# Nanobody variants against toxin HigB-1

The target was toxin HigB-1 from Actinomycetota, possibly a single domain of it.

Target sequence: MIISFRHTGLEALYRDNSKKGVQPAHAAKLIRILGLLDIAQTPADLAIPAFRTHELRGNLAGYFSIWVNGNWRVTFRFVGQDVELVDYQDYH

Starting nanobody (VHH), numbered sequentially along the chain: QLQLVESGGGLVQAGGSMRLSCAASGTISNLIMGWHRQAPGKQRELVAKIFEVVTKYDDSVKGRFTISRDNTKNTVYLQMNSLKVEDTAVYYCAAWPFALRGPGYWGQGTQVTVSS

Predicted starting complex, target first:
Amino acid sequence: MIISFRHTGLEALYRDNSKKGVQPAHAAKLIRILGLLDIAQTPADLAIPAFRTHELRGNLAGYFSIWVNGNWRVTFRFVGQDVELVDYQDYH
Amino acid sequence: QLQLVESGGGLVQAGGSMRLSCAASGTISNLIMGWHRQAPGKQRELVAKIFEVVTKYDDSVKGRFTISRDNTKNTVYLQMNSLKVEDTAVYYCAAWPFALRGPGYWGQGTQVTVSS
């Protein structure tokens, strides 16, 4: 399950179903990503082609990236079977 | 408000099979759906949950039970095989909003009784 967020707008979408803190065009895919992150226990659970899920390197080693649209990504890491530090940002 | 109605419960011999259905009053495609059960004198426990193609099962039912969904009918199923007396319980359909708080919607439950 998701236990923490870095992005307050994404957290409000997760907790309150509020789309105010995210881009309208991303909202449907972000809801799908959040649902899968909440049920996922391993990276293999997120191996969905539309997500382009991959592990990050360097300073972000241990984090995973999910493609939203354009340069936008959701990033997070596993702590056991939970997901933490979920973030949503433009990687231009 | 989403309403959930379970059906398909009843009496079955140990080793038998049974299929539960849960009809939802609205769209379920973006919800985590699941089944819980409560045996007499015990706490309600998760049996299985599903979101899209991802499923999770309690260890006590793995390999015997299968959760599935039909989004066009707003219906969730629980196929129960190789039933045991300890599977006797009231089975509840549940729906999760995408929040940290567990299920937000519950059905009324359907009794499953497994006789030896």
């Amino acid at each position: 399950m998701i236990i923490s967020f870095r992005h307050t707008g994404l957290e409000a979408l997760y907790r309150d179903n509020s789309k105010k803190g995210v881009q309208p065009a991303h909202a449907a895919k972000l809801i799908r990503i959040l649902g899968l992150l909440d049920i996922a226990q391993t990276p293999a659970d997120l191996a969905i082609p539309a997500f382009r899920t991959h592990e990050l390197r360097g300073n972000l080693a241990g984090y995973f990236s999910i493609w939203v649209n354009g340069n936008w990504r959701v990033t997070f890491r596993f702590v056991g079977q939970d997901v933490e530090l979920v973030d949503y940002q433009d990687y231009h | 408000q989403l309403q959930l109605v379970e059906s398909g419960g009843g009496l079955v011999q140990a080793g038998g099979s049974m299929r539960l259905s849960c009809a939802a009053s609205g769209t379920i495609s973006n919800l985590i759906m699941g089944w819980h059960r409560q045996a007499p004198g015990k706490q309600r426990e998760l049996v299985a949950k599903i979101f899209e193609v991802v499923t999770k099962y309690d260890d006590s039912v793995k390999g015997r039970f299968t959760i599935s969904r039909d989004n066009t009918k707003n219906t969730v199923y629980l196929q129960m095989n190789s039933l045991k007396v300890e599977d006797t319980a009231v089975y509840y359909c549940a729906a999760w909003p995408f929040a940290l708080r567990g299920p937000g919607y519950w059905g009324q439950g359907t009794q499953v009784t497994v006789s030896s």

Every structure, and every gain, loss or tie in binding, was computed rather than measured.

1. Against the starting design, Ile32Tyr/Phe51Glu was predicted to make a far poorer binder. In CDR2, Phe51 had rested on Arg32, Gly35, Leu36 and Ile39 of a target helix, while Ile32 in CDR1 only grazed target Gly35 and Asp38. The variant could not be placed reliably. A charge on this largely nonpolar patch was a plausible cause, though the tyrosine may have contributed.

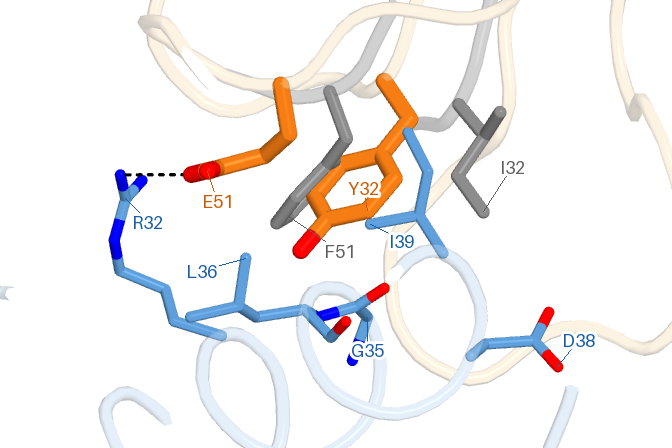
Ile32Tyr/Phe51Glu, with old side chains in gray, new ones in orange, and target Arg32, Gly35, Leu36, Asp38 and Ile39 in blue. Throughout, dashed lines are the polar contacts of just the one model drawn; a bond that most other predictions lack is treated as absent in the text.

2. According to the model, Phe51Glu/Lys56Trp likely diminished binding greatly. The ring at position 51 again became a carboxylate, and Lys56, which had lain against target Gln41, became a bulky aromatic. No dependable binding mode emerged. Two similar results with different partner mutations cast suspicion on Phe51Glu.

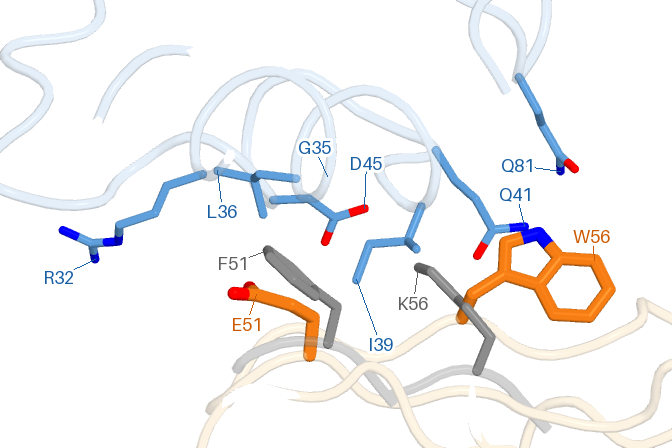
Phe51Glu/Lys56Trp beside target Arg32, Gly35, Leu36, Ile39, Gln41 and Asp45.

3. With Glu52Asp/Thr55Ala, binding was expected to increase substantially over the starting design. Asp52 kept the salt bridge to target Arg32 and added contact with target Leu36, while position 55 had no lasting contact before or after. Elsewhere, binder Val53 reached target Ile48 and binder Phe98 reached target Leu34. The shorter acid may have let CDR2 sit closer to the helix, although neither mutation was tested alone. Both were carried forward in the new running best.

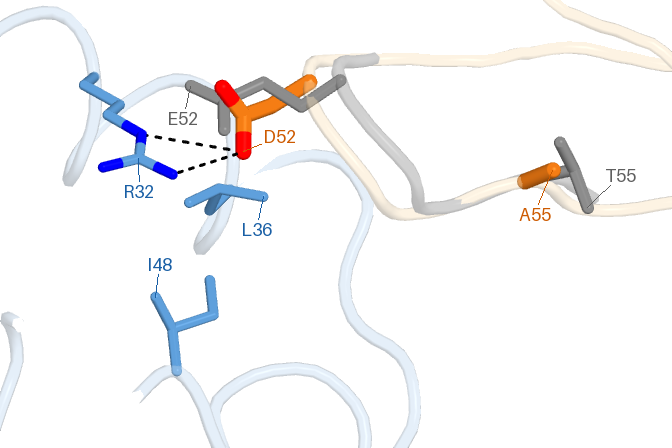
Glu52Asp/Thr55Ala with target Arg32, Leu36 and Ile48.

4. The Phe51Tyr/Asp52Ile variant was predicted to show much weaker binding than the running best. Tyr51 stayed on the helix and hydrogen-bonded to the backbone of target Arg32, but Ile52 traded the salt bridge for contact with target Ile48. Binder Val54 and Phe98 lost target Leu36 and Leu34, respectively, while binder Lys56 gained target Ile39. The new contacts apparently could not make up for those lost.

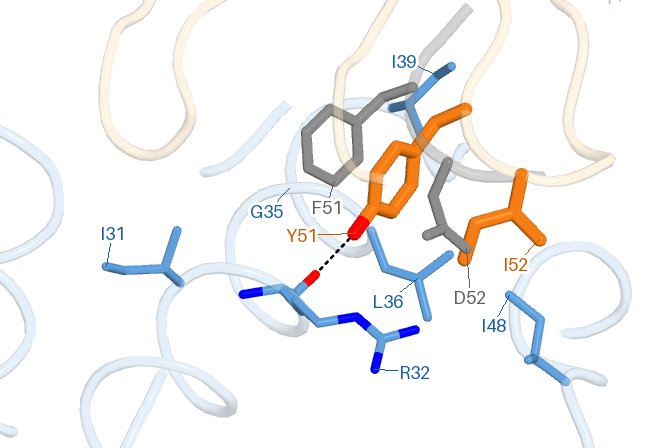
Phe51Tyr/Asp52Ile among target Arg32, Gly35, Leu36, Ile39 and Ile48.

5. When Asn30Tyr/Asp52Trp was put into the binder, predicted affinity fell sharply. Tyr30 in CDR1 touched target Ile31, as the asparagine had. Trp52 lay against target Arg32, Ile48 and the target's own Phe51, but could form no salt bridge, and binder Val54 lost target Asp45. Aromatic bulk seemed a poor substitute for a small acid beside the arginine.

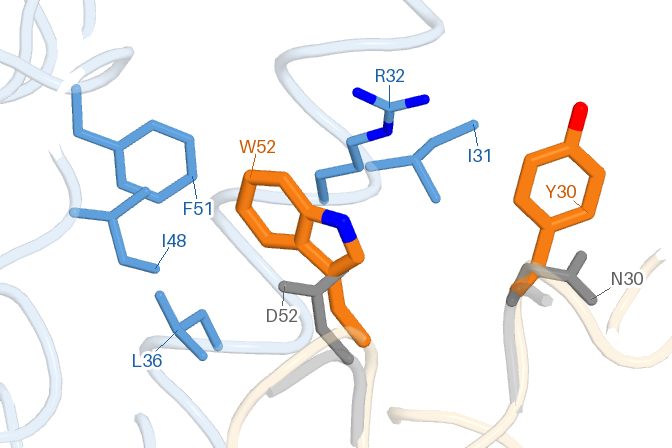
Asn30Tyr/Asp52Trp with target Ile31, Arg32, Leu36, Ile48 and Phe51.

6. For Val53Ser/Lys56Val, little effect on affinity was expected. Ser53 only brushed target Ile48, where valine had packed. Val56 still met target Gln41 but gave up the salt bridge that Lys56 made to target Asp45 in the running best, and binder Ala99 gained a backbone hydrogen bond to target Tyr14. Both original side chains therefore looked replaceable, but the mutations were not kept.

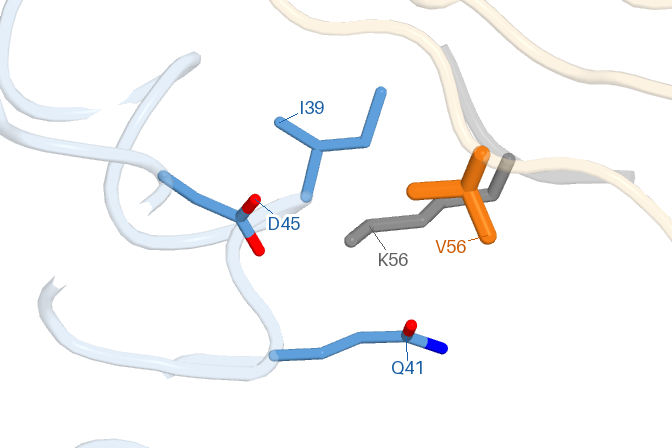
Lys56Val near target Ile39, Gln41 and Asp45.

7. Against the running best, Ile50Ala/Phe98Leu was predicted to make a better binder. Position 50 barely reached target Ile39 with either residue. In CDR3, Leu98 retained the phenylalanine's contacts with target Tyr14, Leu34 and Gly35 and dropped the one with Ile31. Leucine may have fitted this helical surface more easily, or alanine may have relaxed CDR2, but the contacts did not settle the question. This variant became the running best.

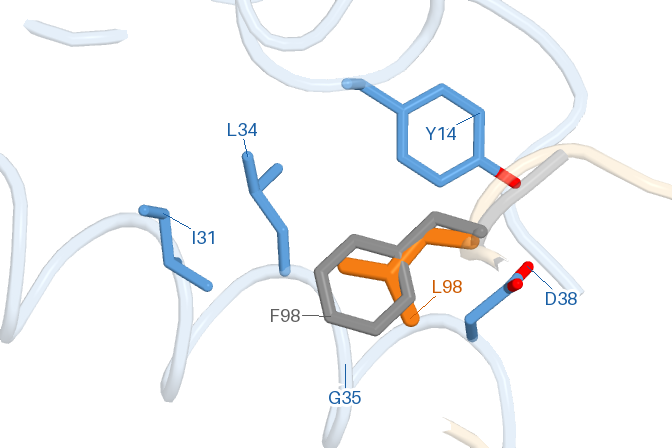
Phe98Leu beside target Tyr14, Ile31, Leu34, Gly35 and Asp38.

8. By the model's account, Asp52Glu/Lys56Arg likely reduced binding severely. Glu52 held the salt bridge to target Arg32 but no longer packed against that residue or Leu36. Arg56 stayed on target Gln41 without pairing with Asp45. Since both mutations preserved charge, side-chain length and shape probably mattered.

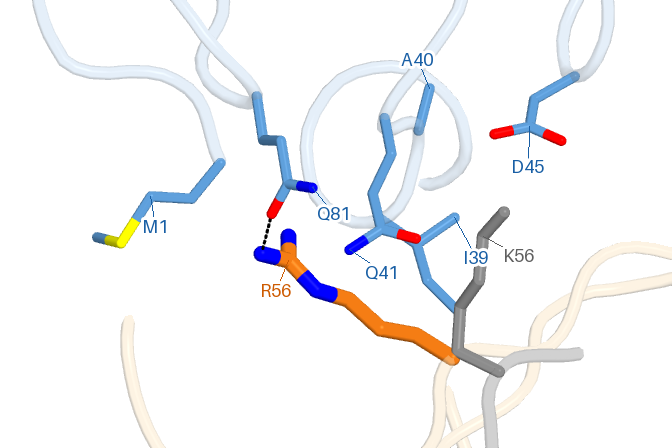
Lys56Arg near target Ile39, Ala40, Gln41 and Asp45.

9. With Asp52Thr/Leu100Gln, binding was expected to decrease steeply relative to the running best. Thr52 still touched target Arg32 but lost both the salt bridge and target Leu36. Position 100 made only glancing contact with target Met1 either way, so removal of the acid was the likelier cause.

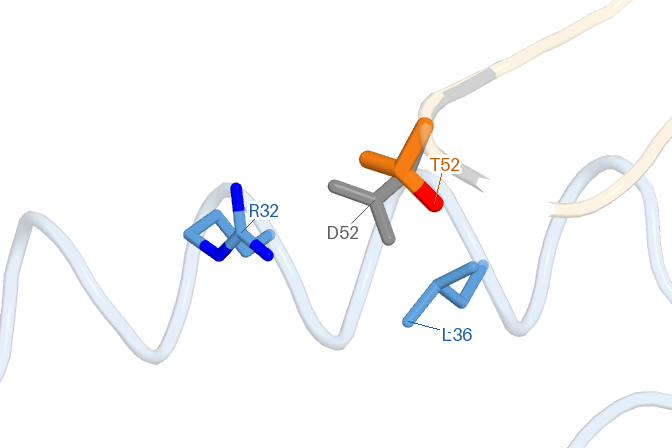
Asp52Thr beside target Arg32 and Leu36.

10. The Asp52Trp/Leu100Val variant was predicted to bind more weakly than the running best. Trp52 covered target Arg32, Leu36 and Phe51 without the salt bridge, and Val100 remained at the edge of target Met1. The loss was smaller than with tryptophan in variant 5, perhaps because the Leu36 contact survived, though the partner mutation and the parent design also differed.

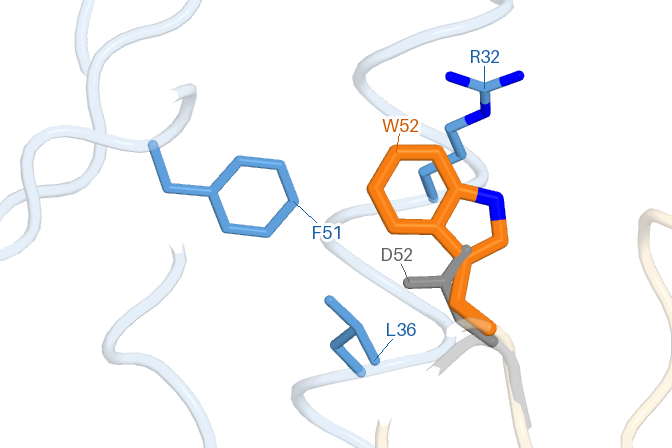
Asp52Trp with target Arg32, Leu36 and Phe51.

11. When Leu98Ser/Arg101Gly was introduced, computed affinity roughly held. Ser98 lost target Leu34 and Gly35 but stayed against Tyr14, forming hydrogen bonds with it that involved the backbone. Gly101 gave up most of the arginine's contact with target Met1. Binder Ile32 gained target Asp38 and Ile39, while binder Ala99 lost Tyr14. The new interactions may have offset the lost packing, and the running best was retained.

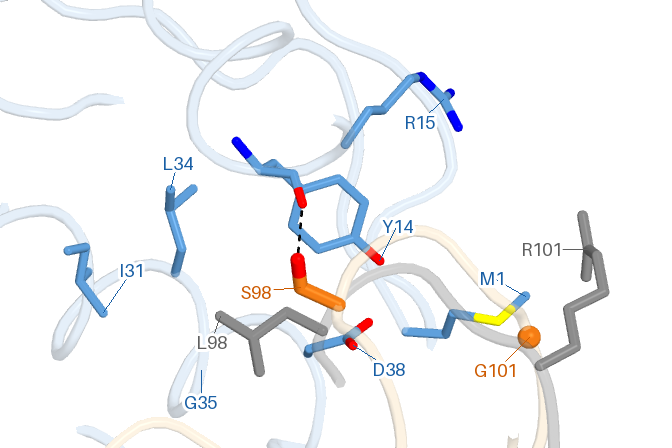
Leu98Ser/Arg101Gly among target Met1, Tyr14, Leu34, Gly35 and Asp38.

12. The expected effect of Phe51Val/Asp52Gly on affinity was strongly detrimental. The original pair had covered target Arg32, Gly35, Leu36 and Ile39 and supplied a salt bridge, and without them no trustworthy complex was obtained. Valine is nonpolar but was probably too short to replace the ring, while glycine removed the charge and may have loosened the loop.

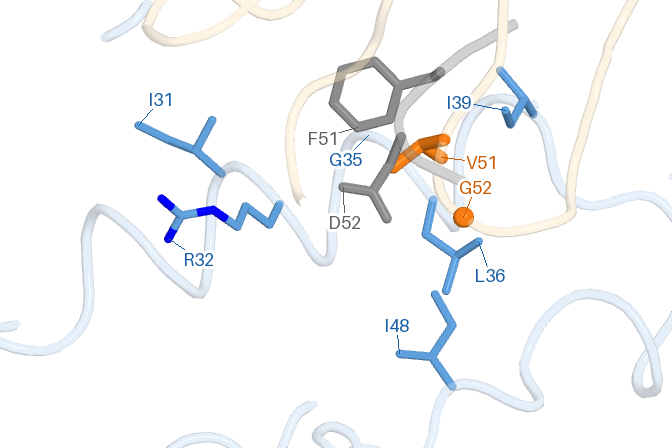
Phe51Val/Asp52Gly with target Arg32, Gly35, Leu36 and Ile39.

13. Compared with the running best, Phe51Gln/Ala99Asp was predicted to leave a much poorer binder. Phe51 had lain across the target helix and Ala99 against target Tyr14, and the variant had no convincing placement. Target Gly35, having no side chain, leaves a flat spot that plausibly suits a ring better than a polar amide. The new charge at position 99 may have added to the cost.

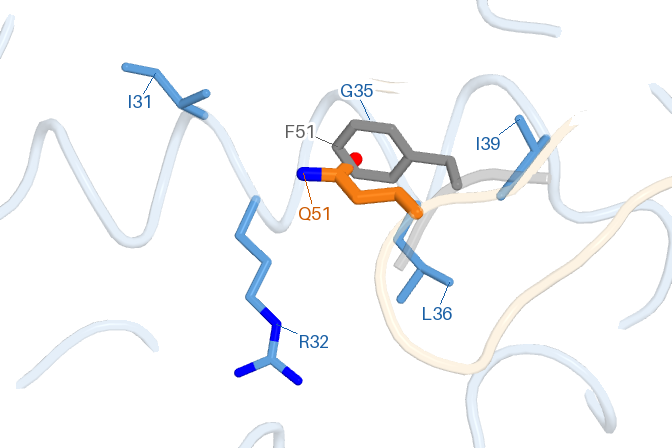
Phe51Gln beside target Ile31, Arg32, Gly35, Leu36 and Ile39.

14. The model indicated that Asp52Glu/Ala99Met likely weakened binding by a wide margin. Glu52 remained paired with target Arg32 but lost Leu36, and Met99 contacted target Arg15 in place of Tyr14. Binder Asn30 and Leu98 also parted from target Ile31 and Leu34, respectively. One or both longer side chains may have nudged the binder away from the helix.

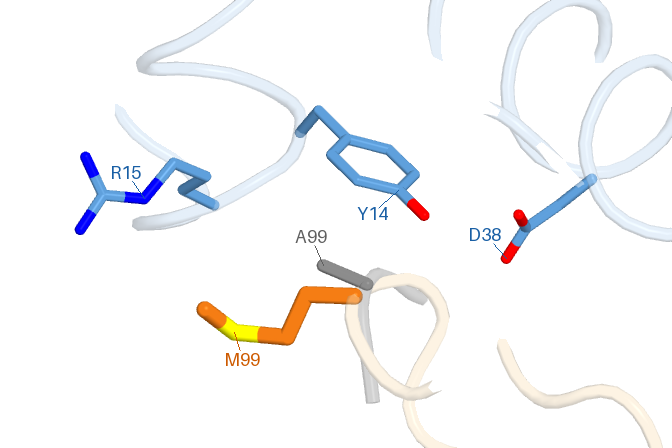
Ala99Met near target Tyr14, Arg15 and Asp38.

15. With Val54Asn/Ala99Ile, binding was expected to drop far below that of the running best. Val54 had nestled among target Leu36, Ile39 and Asp45, and Ala99 against target Tyr14. The variant's position on the target was too uncertain to assign contacts. An amide between two nonpolar side chains, crowding by the branched isoleucine, or both could have been responsible.

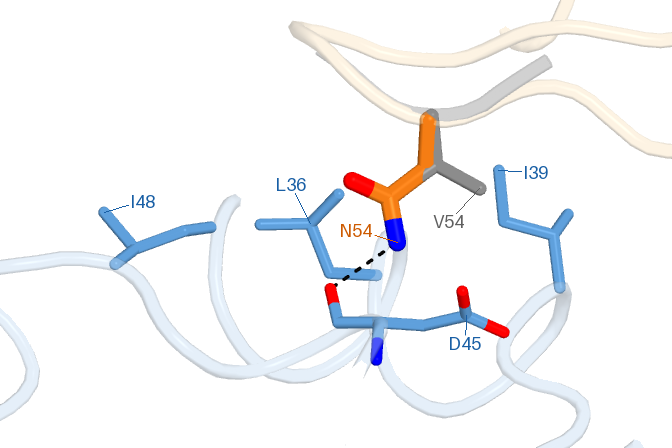
Val54Asn among target Leu36, Ile39, Asp45 and Ile48.

16. The Val54Trp/Leu100Met variant was predicted to show far weaker binding than the running best. Trp54 kept target Leu36 and Asp45 and hydrogen-bonded to the latter's backbone, yet binder positions 49, 51 and 54 all lost target Ile39. Target Ile31 exchanged contact with binder Asn30 for binder Phe51. Met100, like leucine, hardly met target Met1, so the likelier explanation was that the large indole displaced its neighbors.

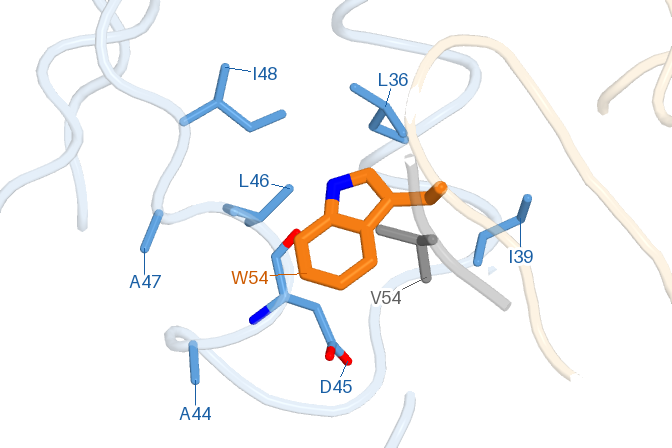
Val54Trp with target Leu36, Ile39, Asp45 and Ile48.

17. When Asp52Glu/Lys56Glu went into the binder, modelled affinity fell steeply. Glu52 kept the salt bridge to target Arg32 and the contact with Leu36, but lost its packing against the arginine. Glu56 hydrogen-bonded to target Gln41 and could not pair with Asp45. Since variant 6 had tolerated losing that pair, the longer acid at 52 or the new negative charge at 56 seemed more to blame.

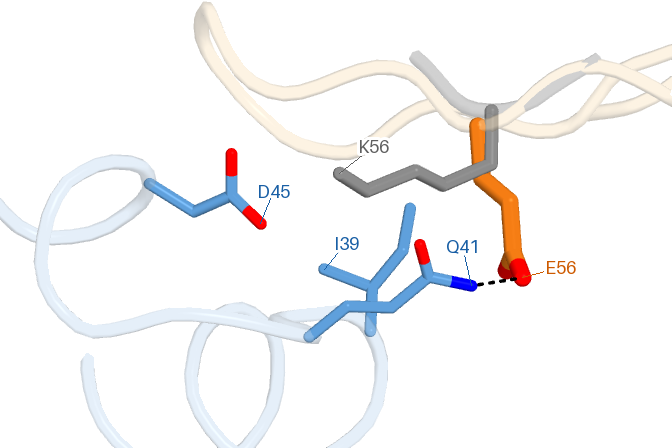
Lys56Glu beside target Ile39, Gln41 and Asp45.

18. The computed effect of Lys56Glu/Ala99Asn on affinity was highly detrimental. Glu56 again hydrogen-bonded to target Gln41, but sat close to the like charge of target Asp45. Asn99 stayed on target Tyr14 and added a backbone hydrogen bond with target Asp38. Repulsion, or the extra bulk at position 99, may have outweighed both new hydrogen bonds.

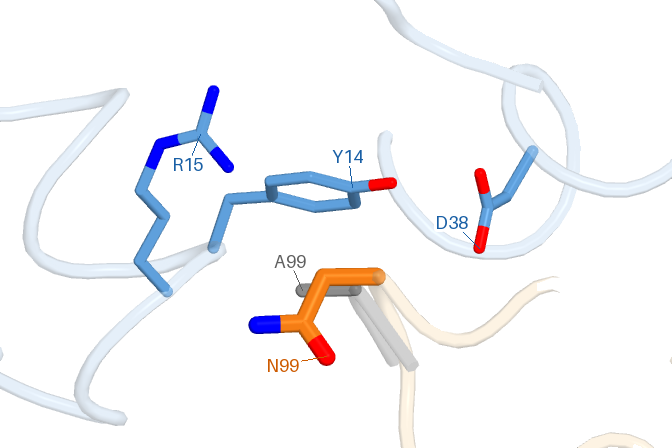
Ala99Asn near target Tyr14, Arg15 and Asp38.

19. Against the running best, Phe51Gln/Val54Met was predicted to give a far poorer binder. Both original residues had pressed on target Leu36 and Ile39, and no reliable complex was found once they were replaced. Methionine kept position 54 nonpolar, but presumably either fitted badly itself or could not compensate for the missing ring.

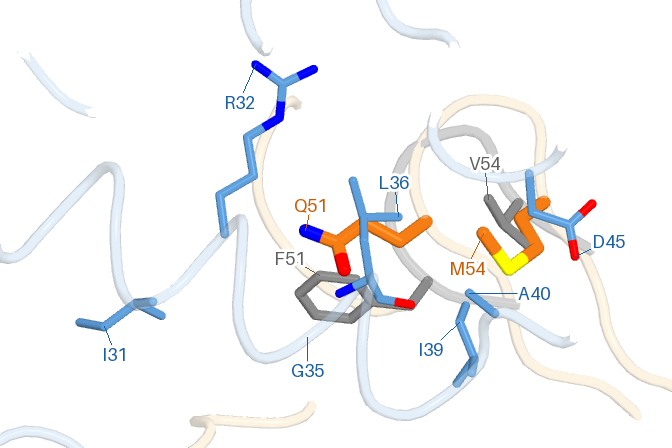
Phe51Gln/Val54Met with target Arg32, Gly35, Leu36, Ile39 and Asp45.

The best design overall was variant 7, carrying Ile50Ala/Glu52Asp/Thr55Ala/Phe98Leu relative to the start. It was predicted to bind far better than the starting design, with moderate confidence in the modelled interface.

Final sequence: QLQLVESGGGLVQAGGSMRLSCAASGTISNLIMGWHRQAPGKQRELVAKAFDVVAKYDDSVKGRFTISRDNTKNTVYLQMNSLKVEDTAVYYCAAWPLALRGPGYWGQGTQVTVSS

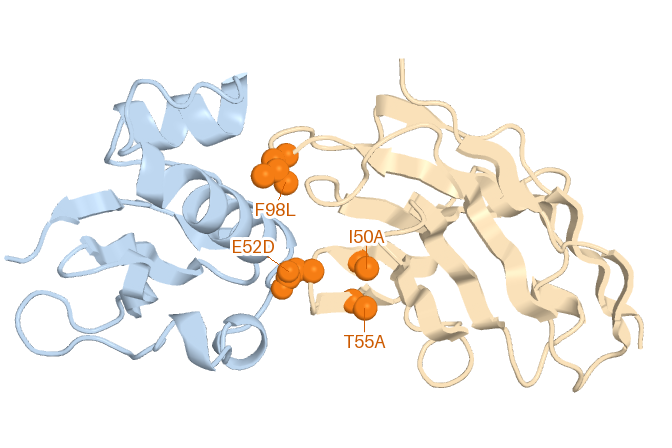
The final complex, with the target in pale blue, the binder in pale orange and the side chains changed from the start as orange spheres.

The predictions favored a binder whose CDR2 fitted closely against the target helix from Arg32 to Ile39, with positions 51, 52 and 54 carrying the interface. They preferred phenylalanine at 51 to cover target Gly35 and its neighbors, aspartate at 52 to pair with target Arg32 while touching Leu36, and a compact nonpolar valine at 54 against target Leu36 and Ile39. Because mutations always came in pairs, these single-position preferences remain inferences.

Around that core, the predictions favored leucine at 98 together with alanine at 50, and a small alanine at 99 against target Tyr14. Serine at 53 with valine at 56 was tolerated, as was serine at 98 with glycine at 101. They argued against polar or small residues at 51, any tested replacement for aspartate at 52 (even glutamate), polar or bulky residues at 54, an acid at 56 near target Asp45, and larger residues at 99. Added hydrogen bonds did not rescue predicted binding in variants that disturbed the core.